Target, an Agenet domain-containing protein from Actinomycetes: MGNVVWLRPPEEEGPAPGRACLVHSEDEWWEGTVVWEEARRADGLWWGTVTYRKGGWVLTEVHSQHDLRAR

Starting antibody Fv: VH: QVQLVQSGAEVKKPGASVKVSCKASGYTFTDYLINWVRQATGQGLEWMGWMQIKYPAVGYAQKFQGRVTMTRNTSISTAYMELSSLRSEDTAVYYCARNGQDSPRRIRHDMDVWGQGTTVTVSS VL: QSVLTQPPSVSAAPGQKVTISCSGSSSNIGSWDVYWYQQLPGTAPKLLIYSNNKRASGIPDRFSGSKSGTSATLGITGLQTGDEADYYCGTVEIGTIYYWVFGGGTKLTVL

Folding the sequences together gives this model.
Amino acid sequence: MGNVVWLRPPEEEGPAPGRACLVHSEDEWWEGTVVWEEARRADGLWWGTVTYRKGGWVLTEVHSQHDLRAR
Amino acid sequence: QVQLVQSGAEVKKPGASVKVSCKASGYTFTDYLINWVRQATGQGLEWMGWMQIKYPAVGYAQKFQGRVTMTRNTSISTAYMELSSLRSEDTAVYYCARNGQDSPRRIRHDMDVWGQGTTVTVSS
Amino acid sequence: QSVLTQPPSVSAAPGQKVTISCSGSSSNIGSWDVYWYQQLPGTAPKLLIYSNNKRASGIPDRFSGSKSGTSATLGITGLQTGDEADYYCGTVEIGTIYYWVFGGGTKLTVL
């Protein structure tokens, strides 16, 4: 794992197309695409719906910004 | 029974907007995503985008970015798709469809339940 | 036009078997699961097959799916006149931008 560059969530500007990311799942980082929620949740974090390929599987999961980085 | 029921047919002039509704019943509306897919007469299916319901989030197909808006009203379990700056090429049947789900956090890509469709005709 | 290529039409007699192909690329079918939808005349599409080869609820076992390389196949055995429909394959393509893509559709005629 190289230097971690955090994926910056959108500023409060309405819906946007999906964005390339790395997602942390099962102790690994996977290439995927995130669609951010329109506002921070009550926990103060940005959450997004992430679609990624893990080996032979295609997964769509909900993750917080802590699980996401730039690629 | 799981069901999506859409609003009725619309006739519009070029340059107008249309807003199609999709009312869900028989399941927890906020736990699923809603897709919008259209089909011009004698043509194939064209995906327009999807919306996450509980915590709103949208992913629009690039072709429709800037013209489409997807919203919902959770108190009446209804999703909406609005398409602006209509052209004759937008004449189609518009469907809503929900994603399948394996768990609260894991959503499948299949569209397992579809609405009946809403015909939108754009003519001058 | 379509990213995924299907034959425009296929036909076979009642009781026979037919296959419908769906050809894509390494960036879609080669990397992602394939889904099949049936659209009976005048109706909304209905999910038949998800995750390459799994039948949706209520779909009889005479419908089957498979995937090999960058191609997928829908198989229908024991054809019935009620199977006359348009059939669509679909998948996700993920690169810089996420897209759901459909094949152009195949019209099945039962003669």

The site lies mostly on the target's strands, including T33 to W36, W47 to R53 and W57 to V62, with a loop contributing E37, E38 and R41. Residues are numbered sequentially along each chain, not by an antibody scheme. All structures and binding effects here are computed, not measured.

## Heavy-chain V58->R

What does arginine do in place of this CDR-H2 valine?

Prediction: Affinity is predicted to be higher. Both side chains rest against target P15, but arginine adds a salt bridge to target E38. That pairing probably outweighs a lost contact between light-chain Y98 and target T33. This variant becomes the current lead.

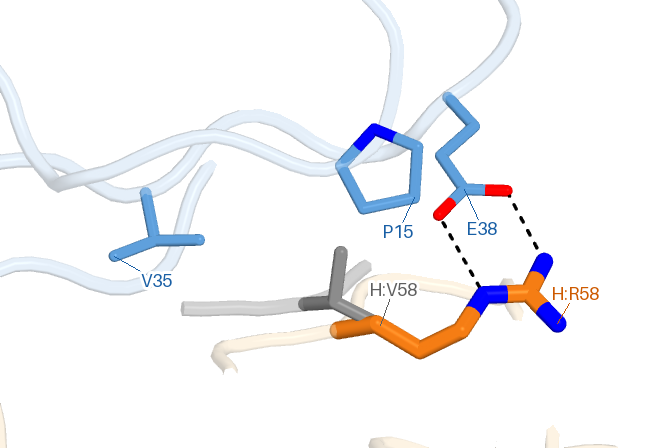
Heavy-chain V58->R beside target P15, V35 and E38, with the old side chain gray, the new one orange and target residues blue. These views use one predicted model apiece and draw its polar contacts as dashes; only those that persist from model to model count as bonds in the text.

## Heavy-chain Y55->E

How does glutamate fare in place of this CDR-H2 tyrosine?

Prediction: The variant has far lower predicted affinity than the current lead. Tyrosine lies against target E37 and R41, whereas the variant has no reliably modelled binding arrangement. Losing the ring and placing an acid near E37 may both contribute.

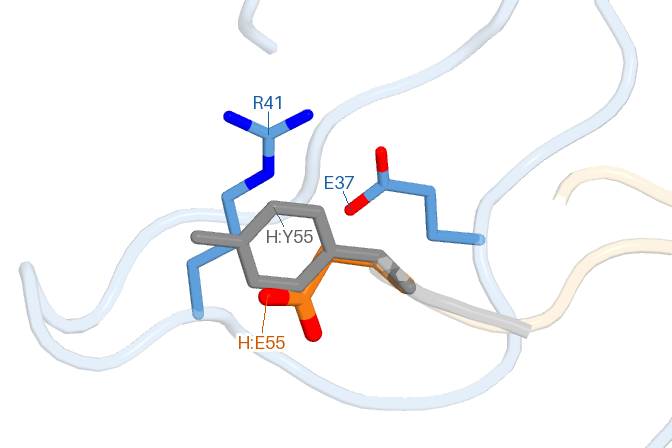
Heavy-chain Y55->E with target E37 and R41.

## Heavy-chain R105->L

What happens when this CDR-H3 arginine becomes leucine?

Prediction: Computed affinity is lower. The backbone hydrogen bond to target V62 survives, and leucine touches that valine. However, arginine's contact with target W47 and its additional hydrogen bond to the V62 backbone disappear, suggesting that its reach and polar tip matter.

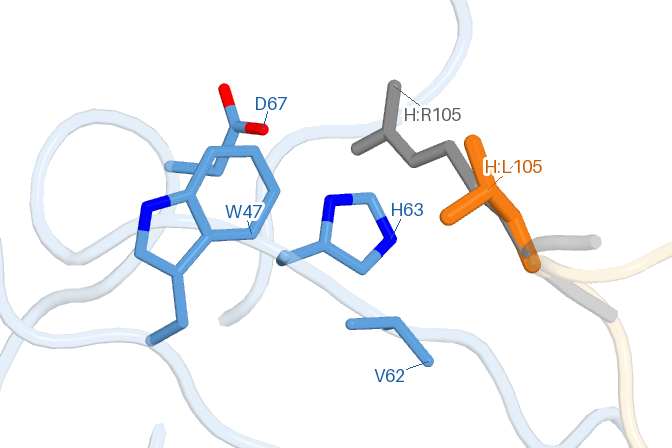
Heavy-chain R105->L among target W47, V62, H63 and D67.

## Light-chain Y98->F

What follows from removing this CDR-L3 tyrosine's hydroxyl?

Prediction: The substitution lowers predicted affinity. Tyrosine only grazes target T51, while phenylalanine settles against target V35. These contacts do not clearly explain the loss.

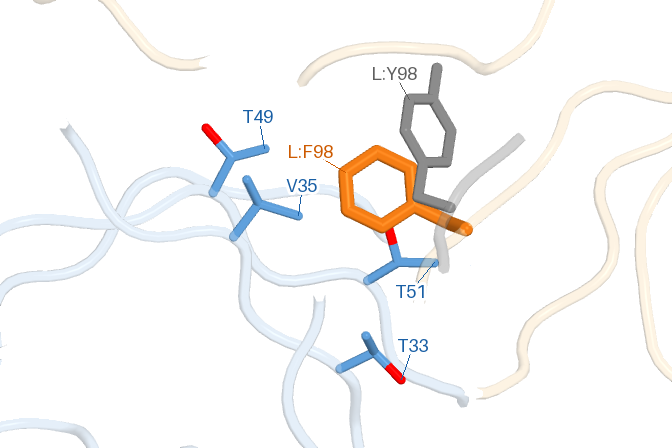
Light-chain Y98->F with target T33, V35, T49 and T51.

## Heavy-chain P56->R

How does arginine compare with proline at this CDR-H2 position?

Prediction: Modelled affinity comes out lower. Arginine forms a salt bridge with target E38, but proline's backbone hydrogen bond to that residue is lost, as is the bond from heavy-chain Q52 to target T49. Although heavy-chain H109 gains packing against target T60, the loop geometry that proline supports may be worth more.

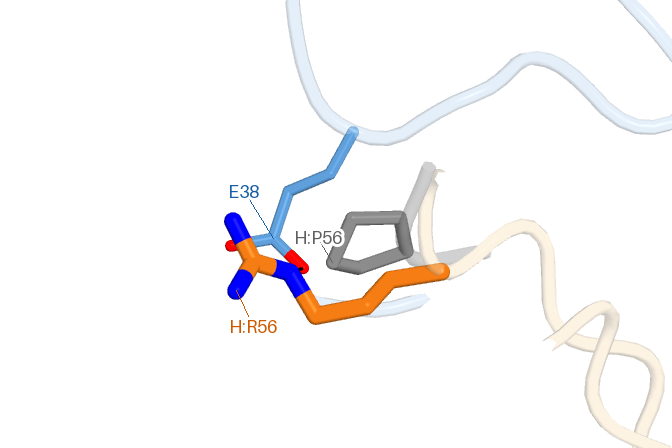
Heavy-chain P56->R beside target E38.

## Heavy-chain A57->Y

What does an aromatic ring do in place of this CDR-H2 alanine?

Prediction: Affinity is expected to be far lower. Alanine lightly brushes target W36, E37 and E38; with tyrosine, the antibody cannot be placed with confidence. There may simply be no room for a ring.

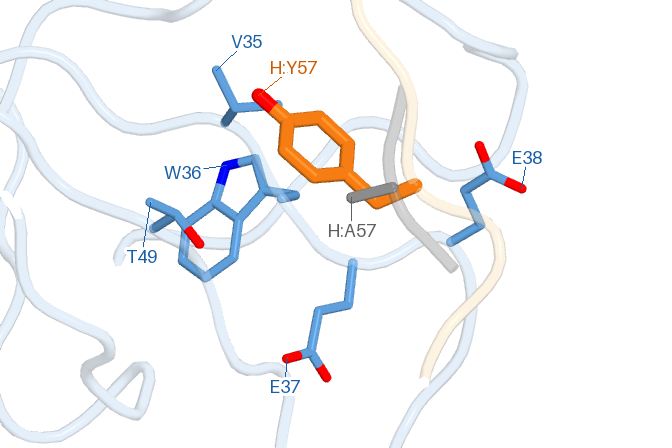
Heavy-chain A57->Y laid onto the earlier design's pose, with target V35, W36, E37, E38 and T49.

## Heavy-chain Y55->K

What if this CDR-H2 position carries a positive charge?

Prediction: Lysine gives far lower predicted affinity. No dependable complex emerges once the tyrosine lying against target E37 and R41 is replaced. Since either charge fares badly, the missing ring is a likelier cause than the sign of the charge.

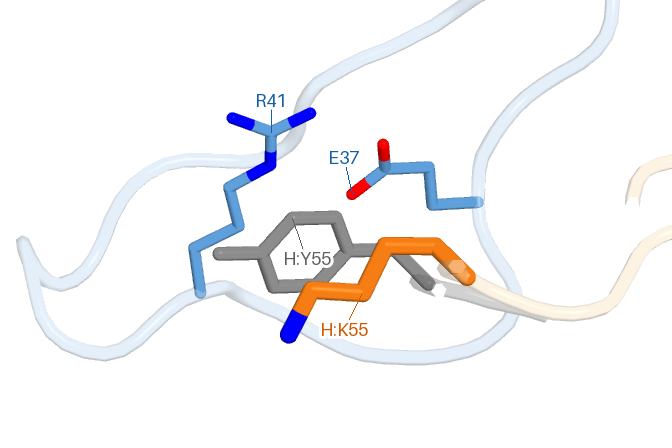
Heavy-chain Y55->K with target E37 and R41.

## Heavy-chain H109->L

How does leucine fare in place of this CDR-H3 histidine?

Prediction: Computed affinity is lower than the current lead's. Histidine hydrogen-bonds to target T60, which leucine can only press against. The polar bond seems more valuable, even though light-chain I94 picks up a contact with target T33.

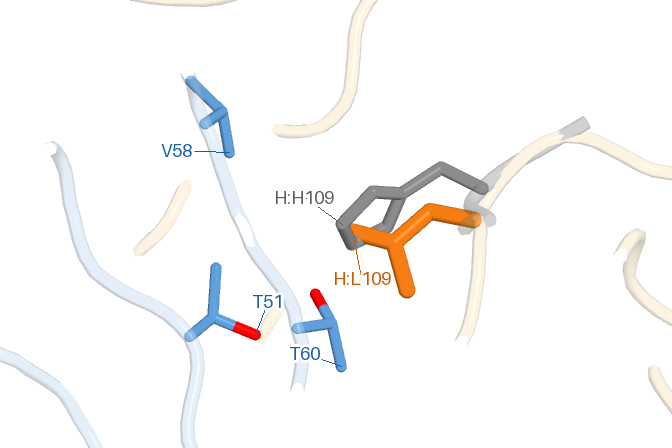
Heavy-chain H109->L near target T51, V58 and T60.

## Light-chain I94->S

What happens when this CDR-L3 isoleucine becomes a small polar residue?

Prediction: Modelled affinity is about the same, and the current lead stays. Isoleucine touches target T51, while serine makes no lasting contact, so that packing apparently contributes little in this design.

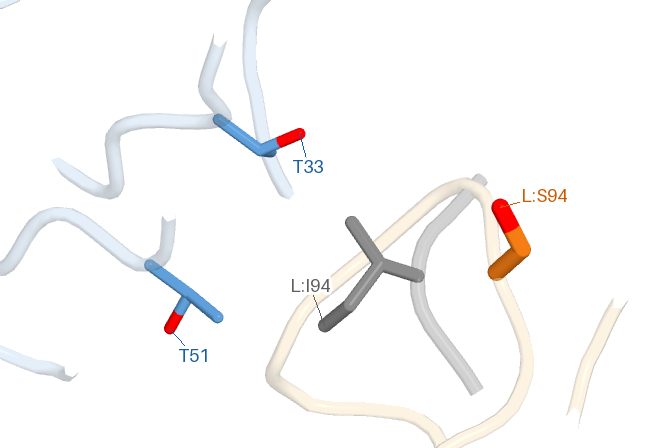
Light-chain I94->S with target T33 and T51.

## Light-chain W32->S

How does serine compare with tryptophan in CDR-L1?

Prediction: Serine gives higher predicted affinity. Tryptophan covers target T51, Y52, R53 and V58, and serine retains only V58. Its neighbors gain, however: light-chain S31 hydrogen-bonds to target R53, while light-chain D33 and I94 meet target W57 and V58, respectively. The bulky ring may have been holding them away. The substitution joins the current lead.

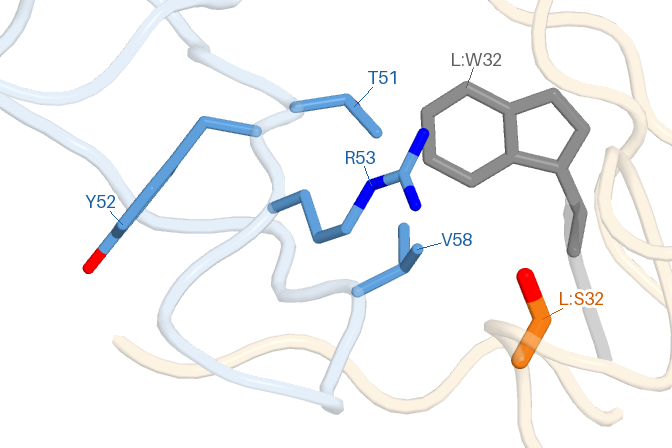
Light-chain W32->S among target T51, Y52, R53 and V58.

## Heavy-chain I107->L

What does moving a side-chain branch do in CDR-H3?

Prediction: The result is lower computed affinity. Both isomers lie against target T60 and form a backbone hydrogen bond with it, so the contacts leave the difference unexplained.

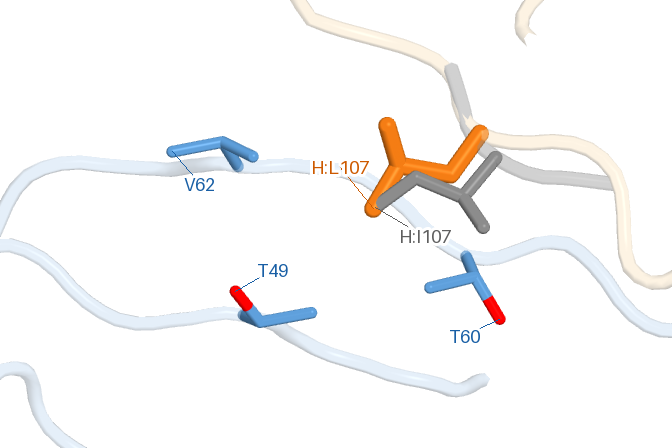
Heavy-chain I107->L with target T49, T60 and V62.

## Light-chain Y98->R

What if this CDR-L3 tyrosine becomes arginine?

Prediction: Expected affinity is lower. Either residue touches target T51, offering no obvious cause. Taken with the phenylalanine variant, this hints that the position prefers a ring and a hydroxyl together.

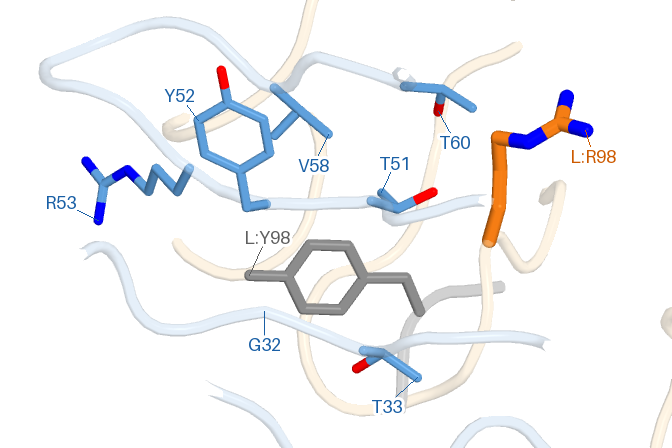
Light-chain Y98->R with surrounding target residues, including T33, T51 and R53.

## Light-chain D33->Q

How does glutamine fare in place of this CDR-L1 aspartate?

Prediction: Modelled affinity is higher. Glutamine keeps the contact with target W57 and adds a hydrogen bond to the backbone of target V58, while light-chain S51 also reaches W57. The longer side chain, with an amide able to donate hydrogen bonds, plausibly suits this strand. The current lead now includes this substitution.

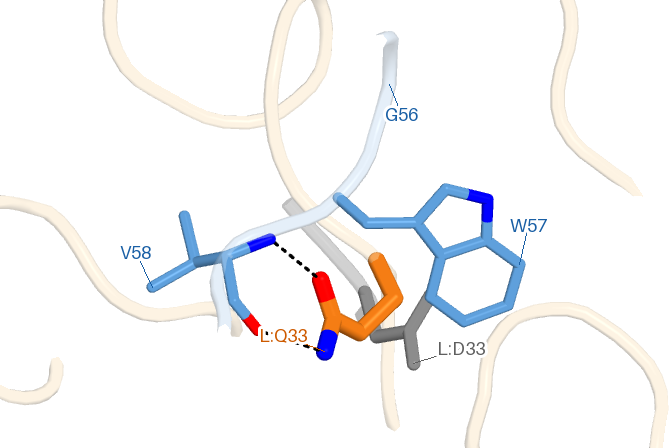
Light-chain D33->Q beside target G56, W57 and V58.

## Light-chain S31->D

What does an acid do in place of this CDR-L1 serine?

Prediction: Computed affinity is essentially unchanged, so serine stays. Both residues pack against target R53 and bond to it through their backbone, but aspartate swaps serine's side-chain hydrogen bond for a salt bridge. Light-chain S32 also gains a backbone bond to target G56. The cost of stripping water from the charge may offset these gains.

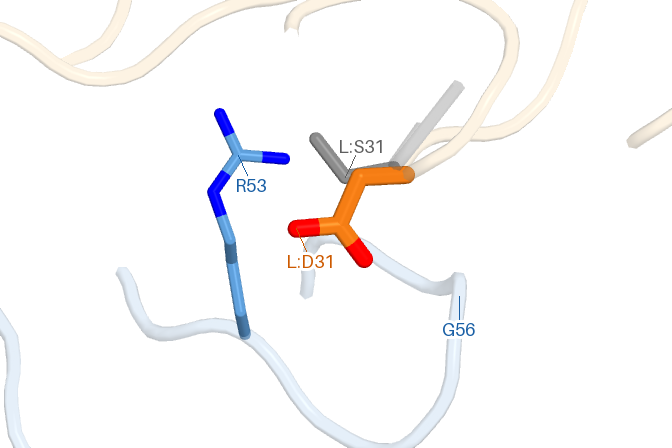
Light-chain S31->D with target R53 and G56.

## Heavy-chain Y55->G

What happens with no side chain at this CDR-H2 position?

Prediction: Affinity is predicted to be lower. Tyrosine's packing against target E37 and R41 gives way to glancing contacts with W36, E37 and E38, and the antibody shifts. Heavy-chain W50 leaves target V35 and T49, and heavy-chain Q52 loses its bond to target E37. Heavy-chain A57 and K54 meet target V35 and E37, respectively, but the lysine also nears positively charged target R41. All three substitutions here suggest that the ring helps seat the loop.

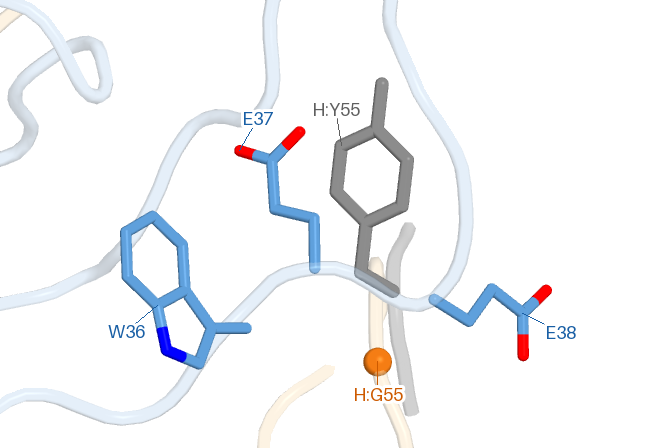
Heavy-chain Y55->G, with the old binder laid onto the new pose beside target W36, E37 and E38.

## The best design and what the target wants

The best design combines heavy-chain V58->R + light-chain W32->S + light-chain D33->Q. Its predicted affinity is far higher than the starting design's, and its interface is modelled with confidence.

Final sequence: VH: QVQLVQSGAEVKKPGASVKVSCKASGYTFTDYLINWVRQATGQGLEWMGWMQIKYPARGYAQKFQGRVTMTRNTSISTAYMELSSLRSEDTAVYYCARNGQDSPRRIRHDMDVWGQGTTVTVSS VL: QSVLTQPPSVSAAPGQKVTISCSGSSSNIGSSQVYWYQQLPGTAPKLLIYSNNKRASGIPDRFSGSKSGTSATLGITGLQTGDEADYYCGTVEIGTIYYWVFGGGTKLTVL

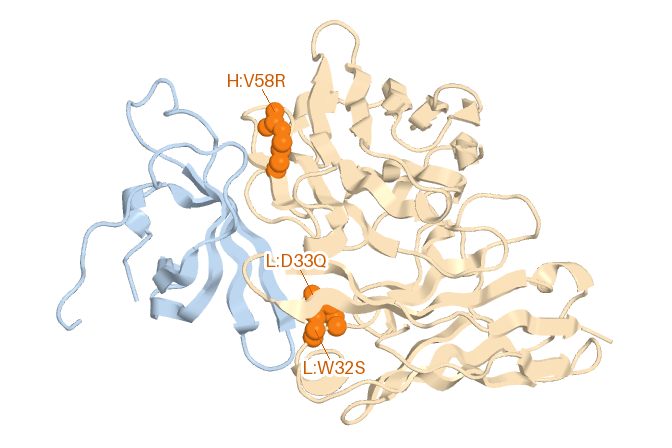
The whole final complex, with the target pale blue, the binder pale orange and side chains that differ from the start as orange spheres.

Around target E37, E38 and R41, the predictions favor a heavy-chain loop with aromatic Y55, rigid P56, small A57 and positively charged R58, supported by W50 packing and Q52 hydrogen bonds. Charge at position 55 and bulk at 57 carry the largest predicted penalties.

Along target T60 to V62, they favor backbone pairing through heavy-chain R105 and I107, with heavy-chain R106 forming salt bridges to target E26 and E61. Side chains matter too: long, polar R105, beta-branched I107 and hydrogen-bonding H109 each outperform leucine in the heavy chain.

Near target R53, W57 and V58, the predictions favor a small residue at light-chain position 32 and a hydrogen-bonding amide at 33. Light-chain position 98, beside target T51, prefers tyrosine to phenylalanine or arginine, while light-chain positions 31 and 94 tolerate the substitutions tried. Overall, the predictions argue against bulk that keeps neighbors from the target, and against salt bridges gained at the expense of backbone hydrogen bonds.